Side-chain replacements in a minibinder against erythroferrone

The target was the C1q domain of human erythroferrone.

Target sequence: APRVEAAFLCRLRRDALVERRALHELGVYYLPDAEGAFRRGPGLNLTSGQYRAPVAGFYALAATLHVALGEPPRRGPPRPRDHLRLLICIQSRCQRNASLEAIMGLESSSELFTISVNGVLYLQMGQWTSVFLDNASGCSLTVRSGSHFSAVLLGV

Starting binder sequence: PYNAAARFDALVEAHARSNPSDEEQERFEERVLEALLDMLDELDRAVDRYARRGGRRNARLYARAQRRQIARQRARIEVQLRLVRRRQRR

Modelled complex:
């Protein structure tokens, strides 16, 4: 019998502004190939940015964001404690046991940089994941179009 | 060389264009898991750079928490990798 397959790669359609000290759920994606070559199986909602697992199992997930710092205000560079958290969260629950997390300090960052997160999550049928950026800084940020989110169902 | 995130994306793209056999699917899964491990290695190095440059108590706490997350995910990925490799031996 055919193996159950689920995989996708989608890209952020438009730049998204993430305000200072804000947690932002990314949404409004597109598939790079209009004929759907970057999606196998159901569950991806391009508008919400949420991927609903069609079967229970272990999923390999990744997100890569291209981030531009907002223009520096007249007040100088990012502070030592300014950082970003890029997360993939289960059903908007971003605590450690329900998420994948990457952290990046902004003090040494260039004005345009990339941050990635990846790992494996166990998802029950119908649970969804989505990508969050937690801007724990005093600077506004832009997540550039073309940033992407992908997942692959792993076999048993 | 080429970063692991780009390799992961290339694997997904190539997979989406294919009609893999069970054996090809298992090799794809193995390569995906290996790419994830490489991505965690890169993240681990980034966390180390952040912790050293920050120098503050909060930066060290965040780095320690992130290292625990990385270690947890590495363990999960290694389990999955062992399972895929076992299936390939059948």
């Amino acid at each position: 019998a055919p193996r159950v397959e689920a995989a996708f790669l989608c890209r952020l359609r438009r730049d998204a502004l993430v305000e200072r000290r804000a947690l932002h759920e990314l949404g409004v994606y597109y598939l790079p190939d209009a004929e759907g070559a970057f999606r196998r199986g159901p569950g991806l909602n391009l508008t919400s940015g949420q991927y609903r697992a069609p079967v229970a199992g272990f999923y390999a997930l990744a997100a890569t964001l291209h981030v531009a710092l907002g223009e520096p205000p007249r007040r100088g560079p990012p502070r030592p404690r300014d950082h970003l958290r890029l997360l993939i969260c289960i059903q908007s629950r971003c605590q450690r046991n329900a998420s994948l997390e990457a952290i990046m300090g902004l003090e040494s960052s260039s004005e345009l940089f990339t941050i990635s997160v990846n790992g494996v999550l166990y998802l029950q049928m119908g649970q969804w994941t989505s990508v969050f950026l937690d801007n724990a800084s005093g600077c506004s940020l832009t997540v550039r179009s073309g940033s992407h989110f992908s997942a692959v169902l792993l076999g048993v | 060389p080429y970063n692991a995130a780009a390799r992961f994306d290339a694997l997904v793209e190539a997979h989406a264009r294919s009609n893999p056999s069970d054996e090809e699917q298992e090799r794809f899964e193995e390569r995906v898991l290996e790419a994830l491990l490489d991505m965690l290695d890169e993240l681990d190095r980034a966390v180390d750079r952040y912790a050293r440059r920050g120098g503050r108590r909060n930066a060290r706490l965040y780095a320690r928490a992130q290292r625990r997350q990385i270690a947890r995910q590495r363990a999960r990925i290694e389990v999955q990798l062992r399972l895929v490799r076992r299936r390939q031996r059948r």

All structures and outcomes described here were predicted by computation, and none was tested experimentally.

The first variant changed the binder's Val32 to Met and Gln66 to Val. It was a poorer predicted binder than the starting design, which remained the running best. In helix 2, Val32 had only grazed target Ala60, whereas methionine lay against Ala60, Val152 and Leu154. In helix 3, Val66 gave up the glutamine's contact with target Ala102 and scarcely reached Glu101. Either that loss or crowding by methionine may have been responsible.

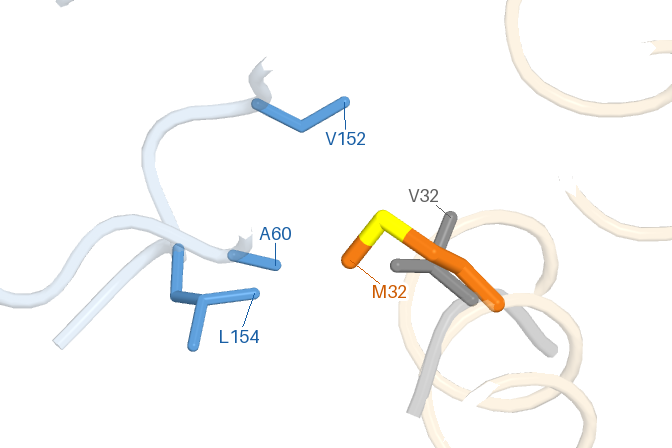
Val32 to Met beside target Ala60, Val152 and Leu154, with the old side chain gray, the new one orange and target residues blue. Throughout, dashed lines are the polar contacts of just the one model drawn; the discussion ignores those that don't recur across predictions.

Changing Leu36 to His in helix 2 had a neutral predicted effect, and the variant was set aside. Histidine preserved the leucine's contacts with target Ala60 and Asn118, including a backbone hydrogen bond to Asn118. It also reached target Leu61 and made a further hydrogen bond to Asn118, suggesting that this partly polar site accepted either side chain.

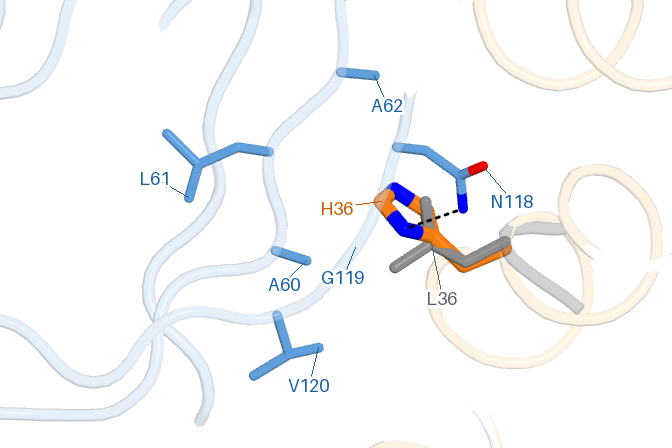
Leu36 to His among target Ala60, Leu61, Ala62, Asn118, Gly119 and Val120.

The next variant combined Asp22 to Ser with Gln66 to Lys. The predicted effect was strongly negative, and both were discarded. Asp22, in helix 2, had formed a salt bridge with target Arg3, and Gln66 had rested on target Ala102. The new binder could not be placed reliably on the target, so its contacts offered no explanation.

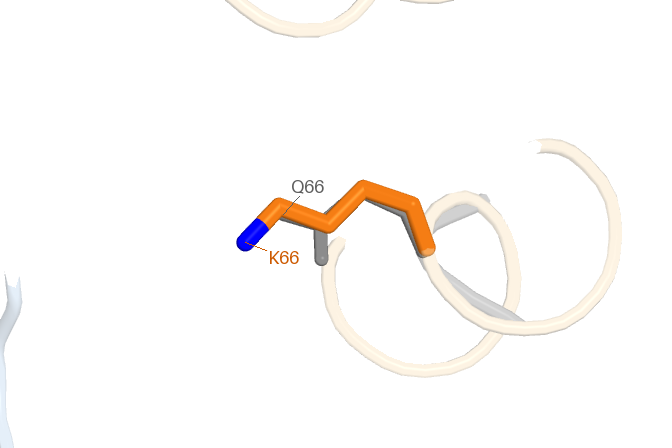
Gln66 to Lys, with the earlier binder superimposed on the variant's pose.

Arg87 to Ile, late in helix 3, left predicted binding about the same and was not kept. Isoleucine still touched target Val156 but could not supply the arginine's hydrogen bond to that residue's backbone. The bond appeared dispensable.

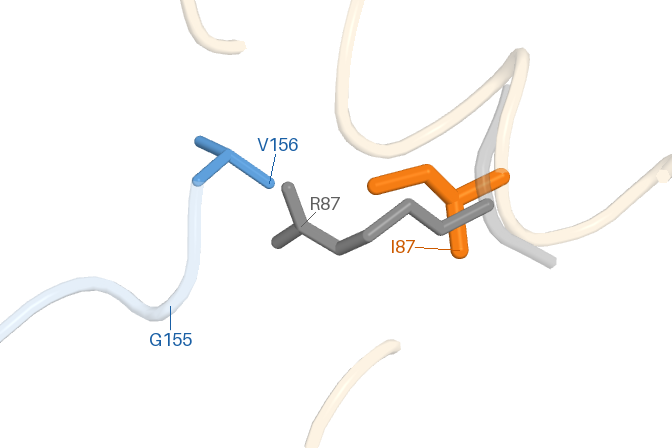
Arg87 to Ile beside target Gly155 and Val156.

Gln80 to Leu, also in helix 3, gave a far better predicted binder, which became the running best. Glutamine had lain against target Phe58 and Leu154, while leucine settled among Phe58, Val120 and Val156. A polar amide is costly to bury without hydrogen-bond partners, so the gain probably came from matching this hydrophobic patch with a hydrocarbon side chain.

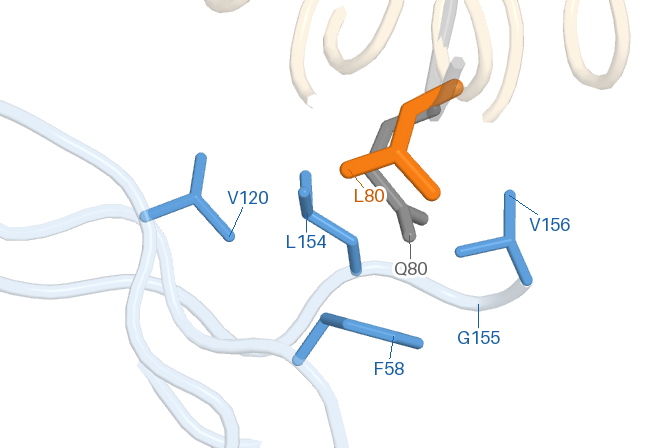
Gln80 to Leu with target Phe58, Val120, Leu154, Gly155 and Val156.

Asp9 to Leu and Val84 to His together made no appreciable predicted difference, and neither was retained. In helix 1, the new leucine kept the aspartate's contacts with the target's Leu9 and His148 but lost the hydrogen bond to His148. In helix 3, where valine had only brushed target Val156, histidine bonded to the backbone of target Gly155. The two changes may have been minor or may have cancelled.

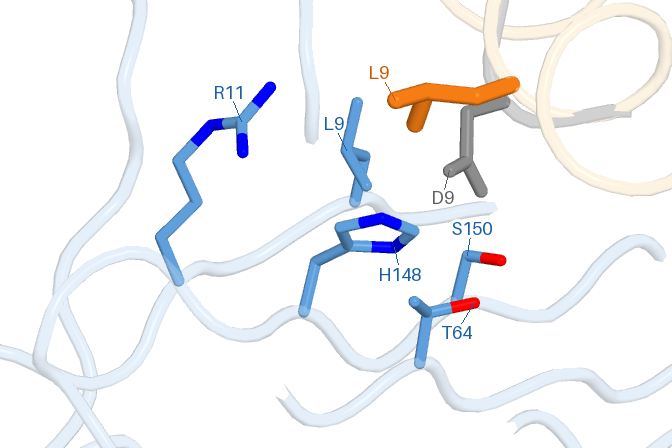
Binder Asp9 to Leu facing target Leu9, Arg11, Thr64, His148 and Ser150.

Leu36 to His was then paired with Ala46 to Glu, both in helix 2. The predicted effect was slightly positive, and this variant became the running best. Histidine again added a hydrogen bond to target Asn118, along with contacts to Leu61 and Gly119. Ala46 had hardly reached target Ile103, whereas the longer glutamate lay against target Met104. The earlier neutral result for histidine pointed toward Glu46, but it came from a design without Leu80, so neither replacement could be credited alone.

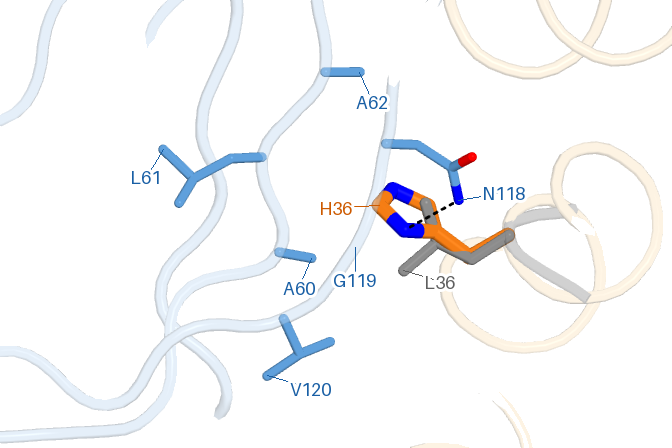
Leu36 to His surrounded by target Ala60, Leu61, Ala62, Asn118, Gly119 and Val120.

Gly54 to Val, in the loop between helices 2 and 3, was predicted to be neutral and was dropped. Glycine had skimmed target Pro80, and valine leaned on target Arg81. Elsewhere, binder Glu46 lost its contact with target Met104, so the interface seemed to have traded contacts without benefit.

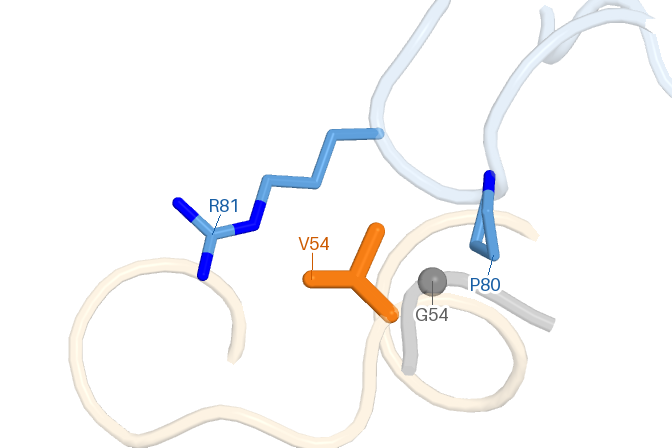
Gly54 to Val near target Pro80 and Arg81.

With His15 changed to Tyr in helix 1, predicted binding held level, and the running best stood. The backbone hydrogen bond to target Arg40 persisted, and the larger ring met target Ala7, Arg40 and Val152. Losses elsewhere, including the salt bridge from binder Glu29 to target Arg3, may have offset this packing.

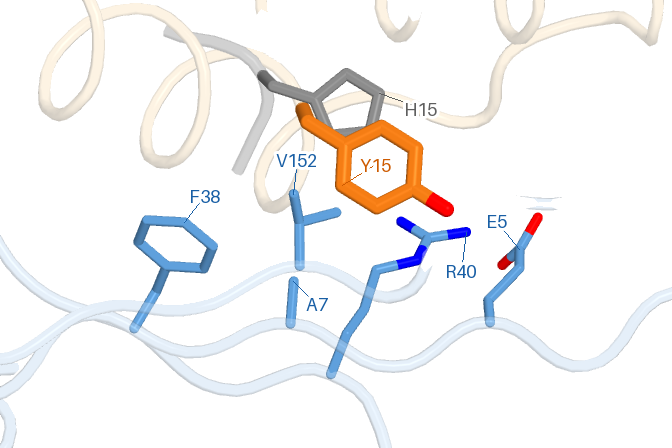
His15 to Tyr with target Glu5, Ala7, Phe38, Arg40 and Val152.

Ser18 to Tyr, in the loop after helix 1, gave an equivalent predicted binder and was not adopted. Both residues engaged target Arg40 only through a backbone hydrogen bond, which probably made the choice of side chain unimportant.

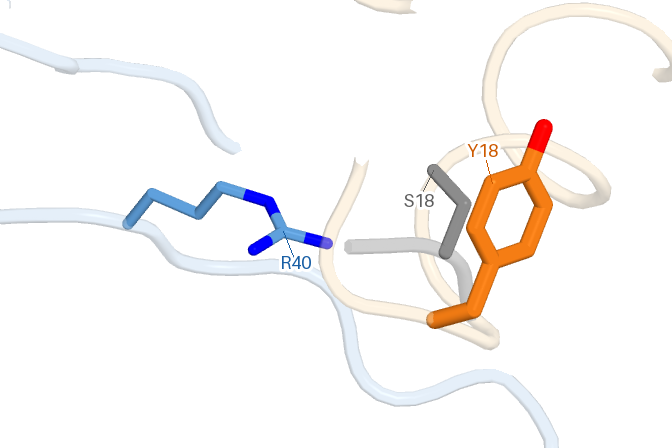
Ser18 to Tyr beside target Arg40.

Glu26 to Leu in helix 2 had little predicted effect, so glutamate stayed. The replacement removed a salt bridge to target Arg3, and leucine found no lasting partner. That ion pair evidently contributed little, as is common for charges exposed to water.

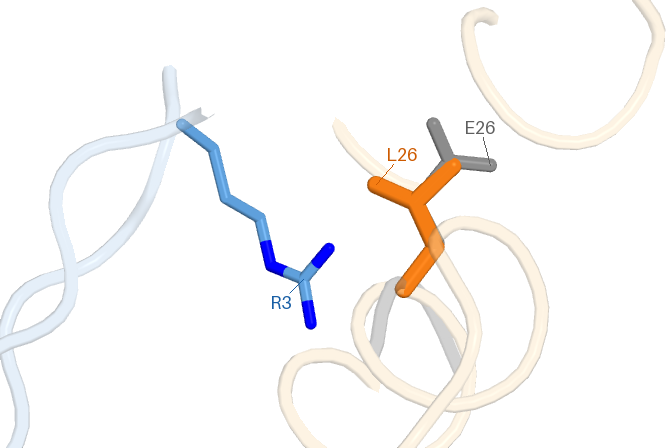
Glu26 to Leu near target Arg3.

A variant with Ala16 to Gly and Gln69 to His was neither a better nor a poorer predicted binder, and it was set aside. In helix 1, the alanine's packing against target Phe38 gave way to faint contacts with Gly36, Phe38 and Arg40. In helix 3, glutamine had touched target Glu101 and bonded to its backbone, whereas histidine touched target Arg96 and bonded to the backbone of Ser99. One bond may have substituted for the other.

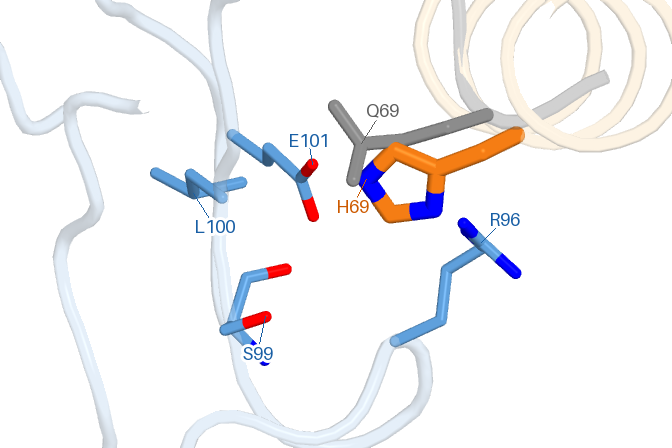
Gln69 to His with target Arg96, Ser99, Leu100 and Glu101.

Asp9 to Asn and Glu13 to Asn, both in helix 1, left the prediction essentially unchanged and were not carried forward. Asn9 preserved the hydrogen bond to target His148 and also touched the target's Leu9. Asn13 exchanged a salt bridge with target Arg11 for contact with target Gly36. Neither negative charge seemed essential.

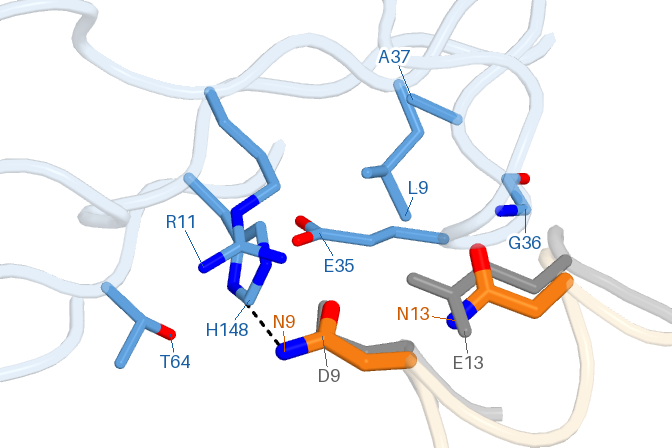
Binder Asp9 to Asn and Glu13 to Asn with target Leu9, Arg11, Glu35, Gly36, Ala37, Thr64 and His148.

Asp9 to Val was combined with Tyr62 to Glu. The predicted effect was positive, and both entered the running best. Valine gave up the hydrogen bond to target His148 but fitted against that ring and the target's Leu9. In helix 3, Tyr62 had hydrogen-bonded to target Arg85 and Glu101 and rested on Arg85 and Ile103. Glutamate kept the Ile103 contact and formed a salt bridge with target Arg96, although it sat near the like charge of Glu101. Either the nonpolar packing or the ion pair could have helped, but neither replacement was tried alone, and the earlier variant with leucine at position 9 had shown no gain.

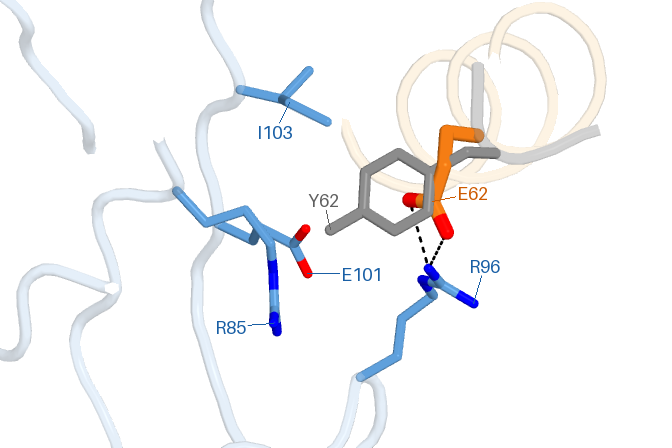
Tyr62 to Glu among target Arg85, Arg96, Glu101 and Ile103.

Asp22 to Glu with Arg76 to Leu produced a comparable predicted binder, leaving the running best in place. Glu22 lay against target Arg3, which aspartate had only grazed. In helix 3, Leu76 still touched target Val120 but lost the arginine's bond to its backbone and the contact with target Phe58. Binder Glu62 also lost both its salt bridge and its like-charge contact, so the value of that bridge remained uncertain.

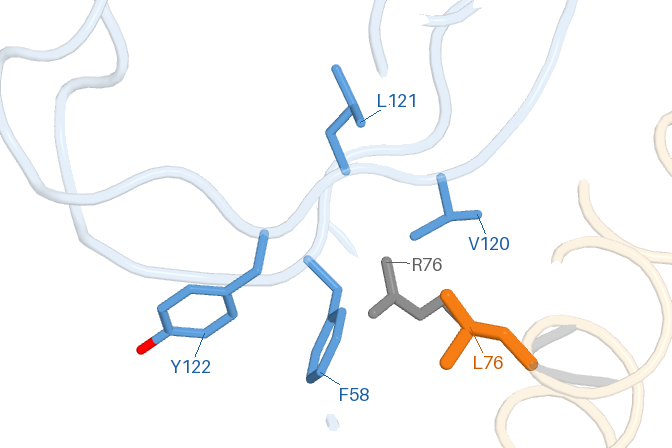
Arg76 to Leu beside target Phe58, Val120, Leu121 and Tyr122.

The best design overall carried Asp9 to Val, Leu36 to His, Ala46 to Glu, Tyr62 to Glu and Gln80 to Leu. It was a far better predicted binder than the starting design, and its interface was modelled with confidence.

Final binder sequence: PYNAAARFVALVEAHARSNPSDEEQERFEERVLEAHLDMLDELDREVDRYARRGGRRNARLEARAQRRQIARQRARIEVLLRLVRRRQRR

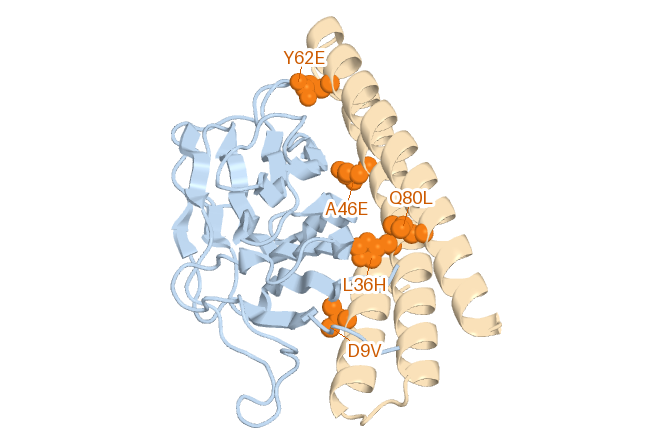
The final complex, with the target pale blue, the binder pale orange and the side chains that differ from the start as orange spheres.

The predictions most clearly favored a hydrophobic side chain, leucine, at binder position 80, facing target Phe58, Val120 and Val156. Further nonpolar packing came from binder Val12, Phe28 and Leu33, spread over target Leu9, Phe38, Val152 and Leu154. Position 36 accepted leucine or histidine against target Ala60 and Asn118, while binder Glu29, Gln69 and Gln73 supplied hydrogen bonds to the target's backbone. Binder Val9 with Glu62 was favored as a pair, as was His36 with Glu46 by a slight margin.

The predictions argued against leaving a polar amide at position 80, and against pairing Met32 with Val66 or Ser22 with Lys66. Both pairs removed binder Gln66, which made that glutamine prudent to keep, although its role was never isolated. Larger side chains at positions 15, 18 and 54 brought no predicted benefit, and several exposed charges could be removed without evident cost.